Mutating a nanobody against the Armatimonadota UPF0102 protein EDM74_11355

The surface this nanobody covered on EDM74_11355, a UPF0102 protein from Armatimonadota, was made of beta strands, the end of a helix and the adjoining loops. It offered hydrophobic side chains, exposed backbone and several charged groups. The structures and binding effects described here may be plausible, but all were computed and none was measured.

Target sequence: MPNLRRVGREAEDRAAAYLESLGYTVIARRFQARHGEIDLVALDGATMVFVEVKMRRGAESHPEDAVDRTKKKRIVESAREFLEAYEGPDVEVRFDVVTVASGRLTHLPDAFWPED

Starting nanobody: DVQLVESGGGLVQPGGSLRLSCAASGFTSSLKVMGWFRQAPGKEREFIGAINIGLGYTFYAVSVKGRFTISRDNSKNTLYLQMNSLRPEDTAVYYCAAGGRYDVFNLESYDYWGQGTLVTVSS

Folding the sequences together gives this model.
């Protein structure tokens, strides 16, 4: 099946390689949920990490440019769908952001929390 | 290369059970995932469930969760699909698939496919 998001695919591939270099195991890419999508899902030991990959152009990325509230909600809902499919050992859950800009990669572990 | 051979398909009444087997042979040490897909006539291939081989984690489509169980015999490189409480809508050709990436949901993870085994659920 063709990948319709090929513009961001390179950034996602770089983020996945980076996480693997840290010892994470990437177990899903571009997981399609009912009302959203998760760019990467990885395991960091007993922690299941849901990763949002952001691509920046031109200007230097700023850590305070966090994922907005609406998108956070969609990512959290999509993570719940992923966990419904999952049948394995209990995991802790974490949400990370990886920003890719002009050959630089910034990883923000535990960048946001589910609210409500 | 890896070769996958499914077996165990057949005709079964609604509410019945079947167990499918998928024997993997060849260069199997590179495999990271094995899974089951199905394709009913006139429909697209549908993910059923999969196991991440190294980690042992399983994943199921919502449509089969609670009725189907995946297991693997590591010593024989054989993947099983236990199908219980079968319904007419489960009628399909069932395919075993395997690949060298951990992502169980992405079709690109599955480099090797079997020829399929037909399951017919009918009174």
């Amino acid at each position: 099946m063709p990948n319709l998001r090929r513009v961001g695919r390179e950034a996602e591939d770089r983020a996945a390689a980076y996480l693997e270099s840290l010892g994470y195991t990437v177990i899903a890419r571009r997981f399609q949920a009912r009302h959203g999508e998760i760019d990467l899902v990885a395991l960091d030991g007993a922690t299941m990490v849901f990763v949002e990959v952001k691509m920046r152009r031109g200007a230097e990325s700023h850590p305070e440019d966090a994922v907005d509230r609406t998108k956070k909600k969609r990512i959290v809902e999509s993570a719940r769908e992923f966990l419904e499919a999952y049948e394995g050992p209990d995991v802790e859950v974490r949400f990370d952001v990886v920003t890719v800009a002009s050959g630089r990669l910034t990883h923000l572990p535990d960048a946001f929390w589910p609210e409500d | 290369d890896v070769q996958l051979v499914e077996s165990g398909g057949g005709l079964v009444q609604p509410g019945g059970s079947l167990r499918l087997s998928c024997a993997a042979s060849g260069f199997t040490s590179s495999l990271k995932v094995m899974g089951w897909f199905r394709q009913a006539p006139g429909k697209e291939r549908e993910f059923i469930g999969a196991i991440n081989i190294g980690l042992g984690y399983t994943f199921y489509a919502v449509s089969v969760k609670g009725r189907f169980t995946i297991s693997r015999d590591n010593s024989k490189n054989t993947l099983y699909l236990q199908m219980n409480s079968l319904r007419p809508e489960d009628t399909a050709v069932y395919y075993c698939a395997a690949g060298g990436r951990y992502d169980v949901f992405n079709l690109e993870s599955y480099d090797y496919w079997g020829q399929g085994t037909l399951v017919t659920v009918s009174s």

Numbering is sequential along each chain and follows no antibody scheme. At the start, the binder's CDR2 and nearby framework lay along the helix end and following loop, around target F82 to P89, while CDR3 reached across target T25 to F31. Each round mutated the current lead, meaning the best design so far, and was compared with it.

1. F59Y/F105S changed two binder phenylalanines. F59 in CDR2 rested against target F82, A85 and Y86, and F105 in CDR3 against target F31, F82 and A85. The predicted outcome was a large loss of affinity, and the pair was dropped. The mutant could not be placed reliably on the target. Both mutations brought hydroxyls to a hydrophobic patch and one removed a ring, so either could have been responsible.

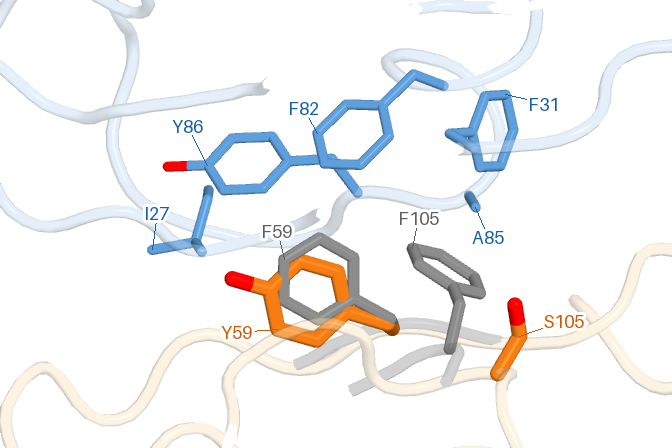
F59Y/F105S laid onto the earlier pose, with old side chains in gray, new ones in orange, and target I27, F31, F82, A85 and Y86 in blue. Dashes in these pictures mark polar contacts in a single prediction; only those that persist from model to model count as bonds in the text.

2. R101E reversed the charge of a CDR3 arginine that sat close to target R29. This seemed to help predicted binding, and the mutant became the current lead. E101 made no lasting target contact, though binder K65 gained a hydrogen bond to the backbone of target Y86. With no salt bridge formed, the likely benefit was relief of repulsion between two positive charges.

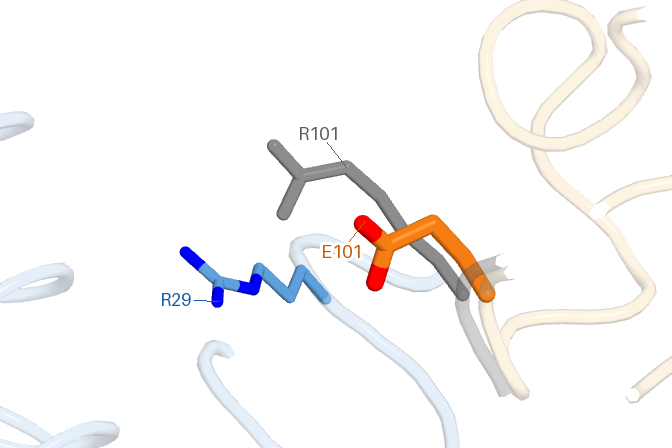
R101E beside target R29.

3. F59I/Y102L replaced two binder rings with aliphatic side chains. F59 touched target F82, A85 and Y86, while Y102 in CDR3 lay on the target's strand residues T25 and I27. The computed verdict was a large loss, so the lead stood. No dependable binding pose emerged. Branched side chains may have fitted poorly where flat rings had been, but the two effects could not be separated.

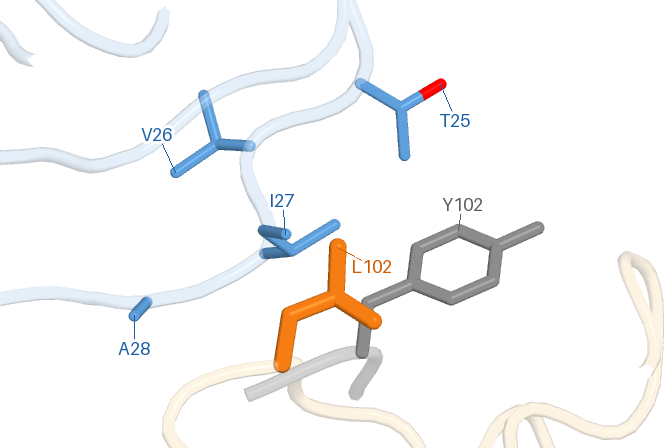
Y102L laid onto the earlier pose, with target T25, V26, I27 and A28.

4. D103S removed a CDR3 carboxylate from a residue that touched target I27 and A28 and hydrogen-bonded to the backbone of R29. Predicted affinity turned out lower, and D103 stayed. Serine kept that hydrogen bond and leaned on R29 instead of I27 and A28, while binder Y102 shifted from target T25 to V26. The cost may have come from this rearrangement or from losing a negative charge near the target's arginines.

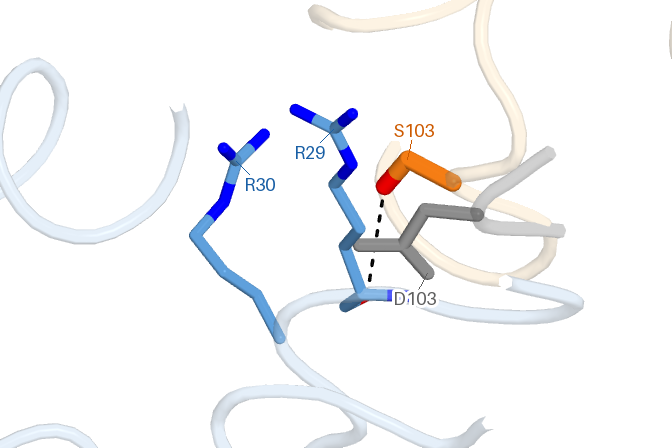
D103S with target R29 and R30, the old binder laid onto the new pose.

5. Y57T shortened a CDR2 residue that spanned target L43, Y86 and P89. In this mutant, modelled binding was roughly preserved, and the lead did not change. Threonine reached only Y86, and binder K65 lost its contact with target E84 and its hydrogen bond to the Y86 backbone. The tyrosine's wider reach apparently added little overall.

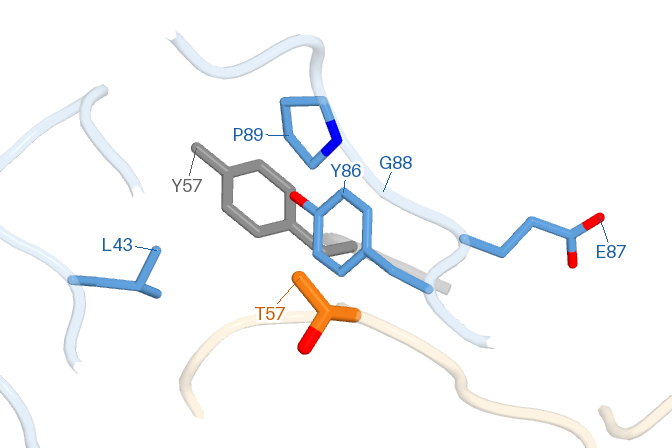
Y57T with target L43, Y86 and P89.

6. F59L, on its own, exchanged the CDR2 ring that met target F82, A85 and Y86 for leucine. The predicted outcome was a steep drop in affinity, and F59 was retained. The mutant had no trustworthy pose. Since leucine is also hydrophobic, the position probably depended on the size and flat shape of phenylalanine next to the target's two rings.

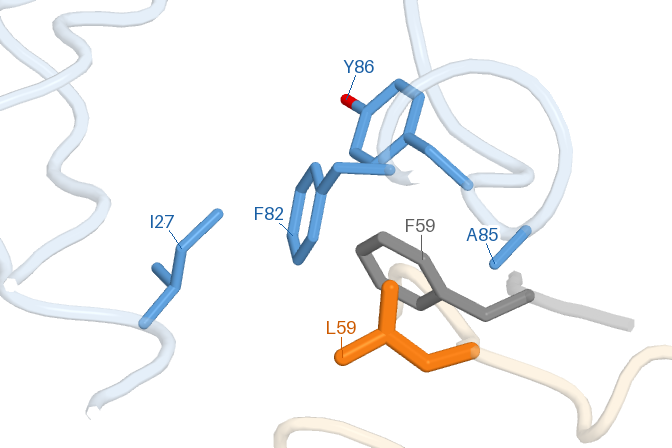
F59L with target I27, F82, A85 and Y86.

7. F105L made the same exchange in CDR3, where the ring nestled against target F31, F82 and A85. It seemed to hurt predicted binding badly and was discarded. The complex was too uncertain to show new contacts. A reasonable inference was that leucine could not reproduce the broad aromatic contact with target F31 and F82.

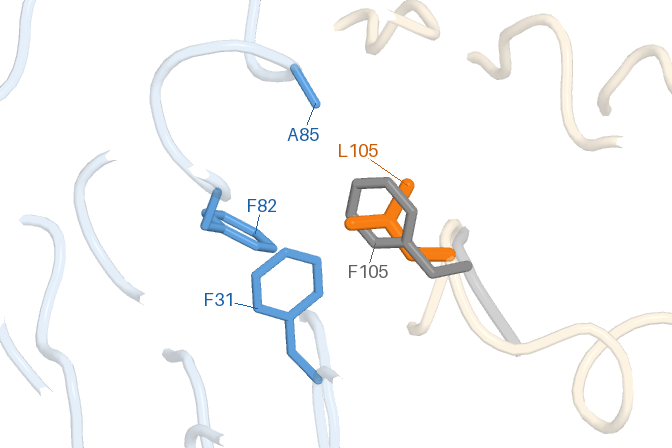
F105L with target F31, F82 and A85.

8. Y57R put a long, positive side chain in place of the CDR2 tyrosine lying against target L43, Y86 and P89. The computed verdict was a heavy loss, leaving the lead as it was. No convincing pose was found. Arginine is costly to strip of water, and these largely nonpolar neighbours probably offered little in return.

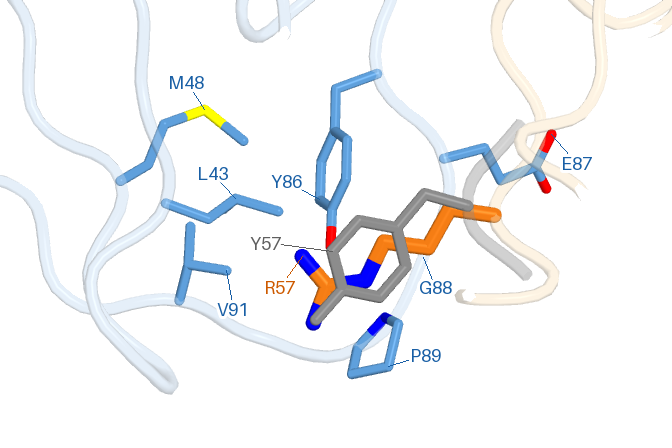
Y57R laid onto the earlier pose, with target L43, M48, Y86, P89 and V91.

9. F105Y added a hydroxyl to the binder ring that contacted target F31, F82 and A85. Predicted affinity turned out far lower, so F105 stayed. The mutant's position on the target was unresolved. Aromatic character alone was apparently insufficient, perhaps because the hydroxyl was crowded or buried without a hydrogen-bond partner.

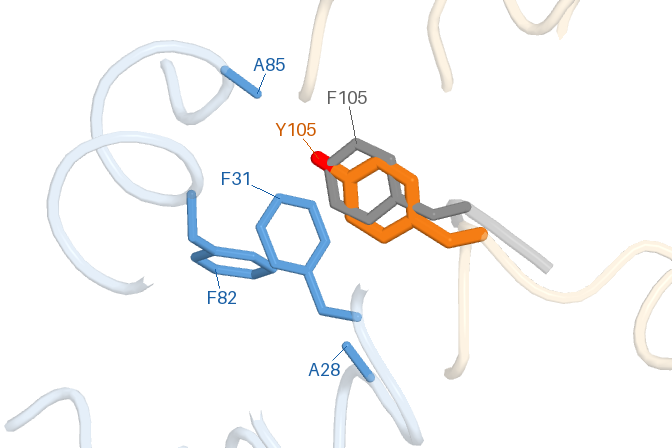
F105Y with target A28, F31, F82 and A85.

10. Y57I placed a branched hydrocarbon at the CDR2 position where tyrosine touched target L43, Y86 and P89. Modelled binding was enhanced in this mutant, which became the current lead. Isoleucine contacted only Y86, and binder T58 lost a hydrogen bond to the backbone of target E87, so the contacts did not explain the gain. Possibly a compact, wholly nonpolar side chain suited Y86 better than tyrosine or threonine did.

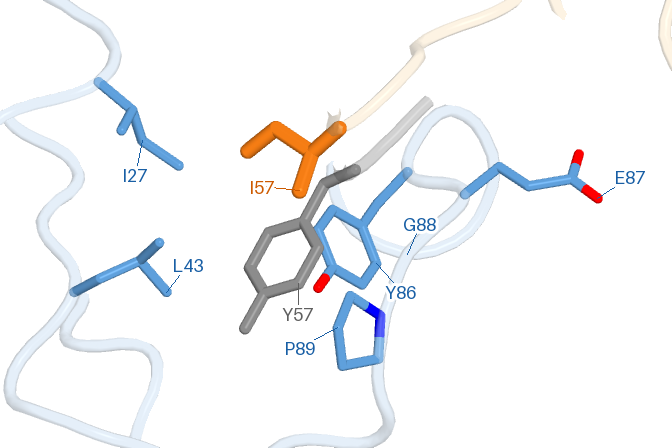
Y57I with target I27, L43, Y86 and P89.

11. Y102K swapped a CDR3 tyrosine for lysine, at a point when the ring only grazed target V26 and I27. The predicted outcome was a large fall in affinity, and the mutation was left behind. Lysine lay against target T25, and binder T58 regained its hydrogen bond to the target E87 backbone, neither of which accounted for the result. Losing the ring, or adding positive charge near target R29, may have been the cause.

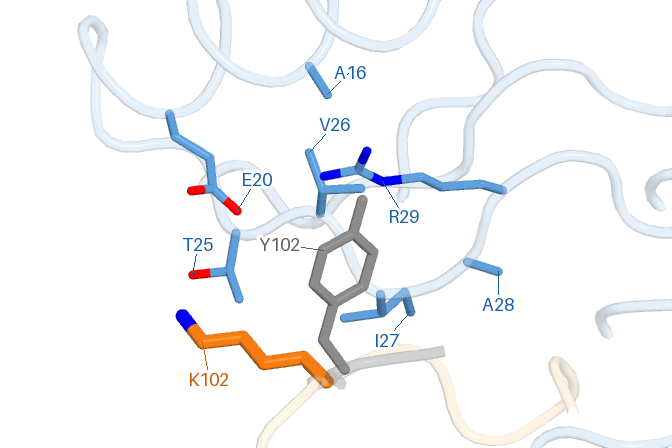
Y102K with target E20, T25, V26, I27 and R29.

12. N52L/N106H replaced two binder asparagines, in CDR2 and CDR3 respectively, neither in steady contact with the target. The pair seemed to help predicted binding, and both were carried into the current lead. L52 settled against target I27, while H106 lay along target R30 and hydrogen-bonded to its backbone. Binder T58 recovered its bond to the target E87 backbone, although binder D103 lost its contact with target A28 and its bond to the R29 backbone. The new contacts probably outweighed those losses, but neither mutation could be credited alone.

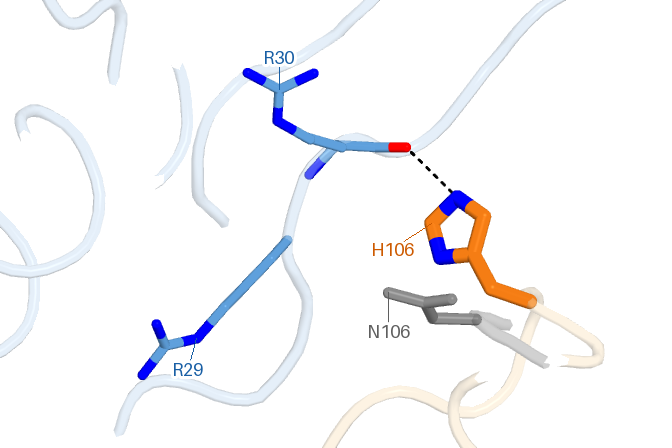
N106H with target R29 and R30.

13. I57D/F105L altered the binder isoleucine touching target Y86 and the phenylalanine touching target F31, F82 and A85. The computed verdict was a severe loss, and neither was kept. There was no reliable pose to inspect. F105L had already been damaging alone, so this round said little about aspartate, although a charge against Y86 was unlikely to be favorable.

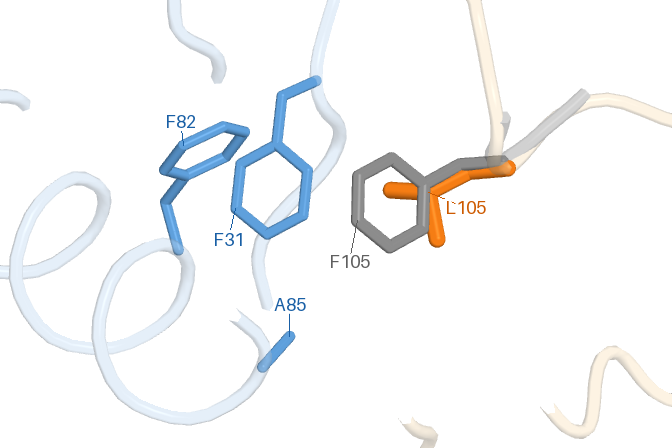
F105L laid onto the earlier pose, with target F31, F82 and A85.

14. L55N put a polar amide of similar size in place of a CDR2 leucine that just brushed target T25 and I27. Predicted affinity turned out much lower, and L55 remained. Asparagine made only a glancing contact with target L43. Such faint contacts did not explain so large an effect; the leucine may have sheltered the hydrophobic edge of the interface or supported the loop's shape.

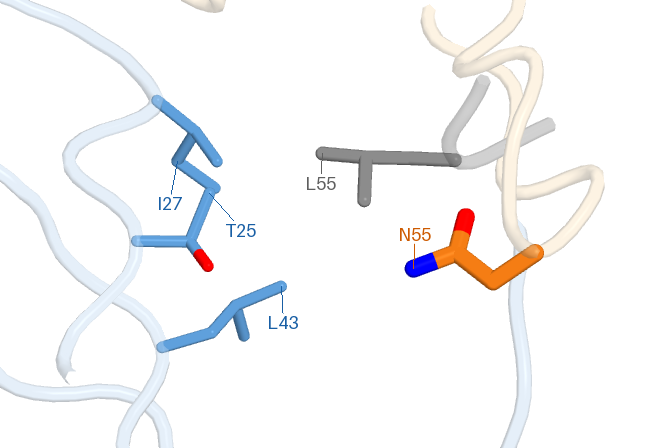
L55N with target T25, I27 and L43.

15. L55D/Y102E introduced two acids over target T25 and I27, which binder L55 skimmed and binder Y102 rested on. The mutant's modelled binding was greatly diminished, and the lead was retained. D55 still only skimmed those residues. E102 touched target V26 and I27 and formed a salt bridge and a backbone hydrogen bond with R29, but came close to the negative target E20. Binder E101 gained salt bridges to target R9 and R30, and binder D103 met R29. Those additions presumably could not repay the repulsion and the loss of hydrophobic cover, though each mutation's share was unknown.

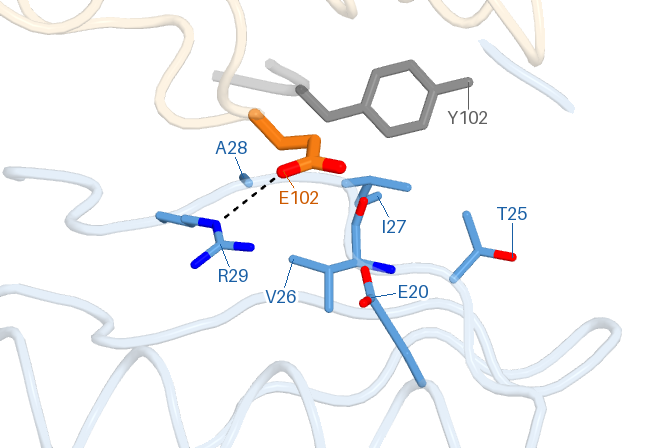
Y102E with target E20, T25, V26, I27 and R29.

16. I57V trimmed one carbon from the CDR2 side chain resting on target Y86. The predicted outcome was a loss of affinity, so isoleucine stayed. Valine still touched Y86, leaving no change of partners to explain the result. The smaller side chain probably buried less nonpolar surface against the ring.

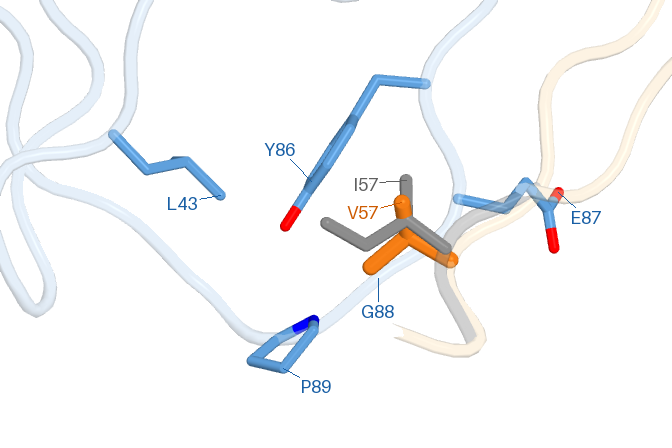
I57V with target L43, Y86 and P89.

17. Y102F took the hydroxyl off the CDR3 ring lying across target T25 and I27. This seemed to matter little for predicted binding, and the lead kept its tyrosine. Phenylalanine met the same residues, which suggested that the ring did the work and the hydroxyl was dispensable.

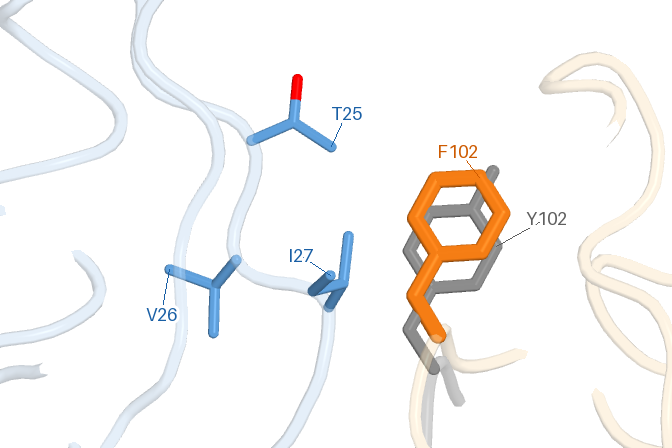
Y102F with target T25, V26 and I27.

18. S109G removed the side chain of a CDR3 serine that had no consistent contact with the target. The computed verdict was a loss, and serine was kept. Glycine made no steady contact either, so the interface offered no explanation. Its extra backbone freedom may have made the loop harder to hold in shape.

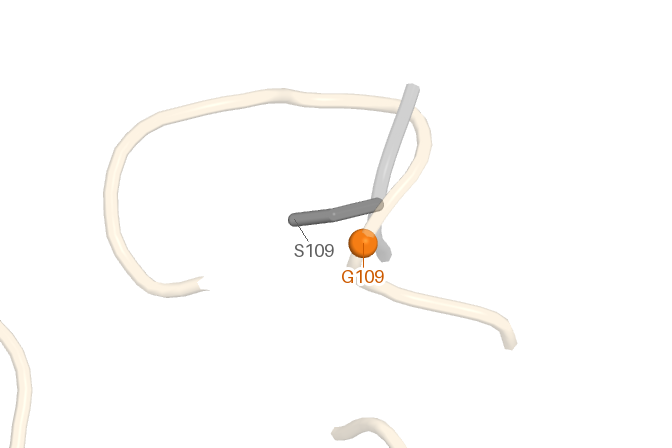
S109G, with no target residue near enough to be drawn.

The best design overall was the lead from round 12, carrying N52L/Y57I/R101E/N106H. It was predicted to bind far better than the starting nanobody, and its interface was modelled with confidence.

Final sequence: DVQLVESGGGLVQPGGSLRLSCAASGFTSSLKVMGWFRQAPGKEREFIGAILIGLGITFYAVSVKGRFTISRDNSKNTLYLQMNSLRPEDTAVYYCAAGGEYDVFHLESYDYWGQGTLVTVSS

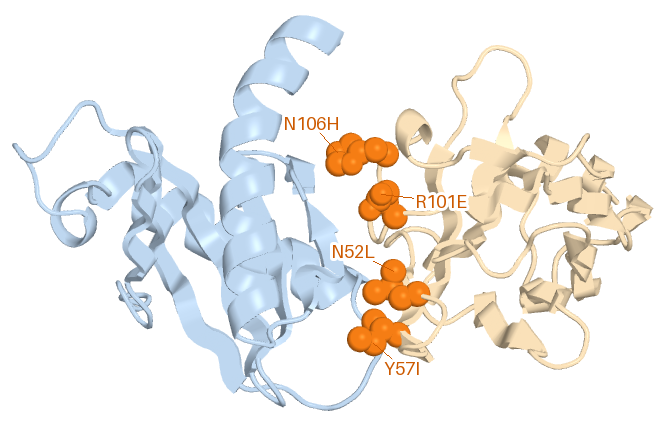
The whole final complex, with the target in pale blue, the binder in pale orange and the side chains of N52L/Y57I/R101E/N106H as orange spheres.

For this target, the predictions favored a hydrophobic core of binder F59 and F105 over target F31, F82, A85 and Y86. Leucine could replace neither, and position 105 did not accept even tyrosine. Around that core they favored isoleucine at binder position 57 against target Y86, a tyrosine or phenylalanine at 102 over target T25 and I27, and leucine at 55 despite its light contact. Binder L52 and H106, tested only together, added contacts with target I27 and R30. Binder T58, Y60 and K65 were never mutated, but supplied hydrogen bonds to the target backbone from E84 to E87.

Near target R29, the predictions preferred glutamate to arginine at binder position 101 and aspartate to serine at 103. They argued against arginine at 57, lysine at 102, asparagine at 55 and glycine at 109, and against trading the hydrophobic cover at 55 and 102 for acids, even when that produced new salt bridges.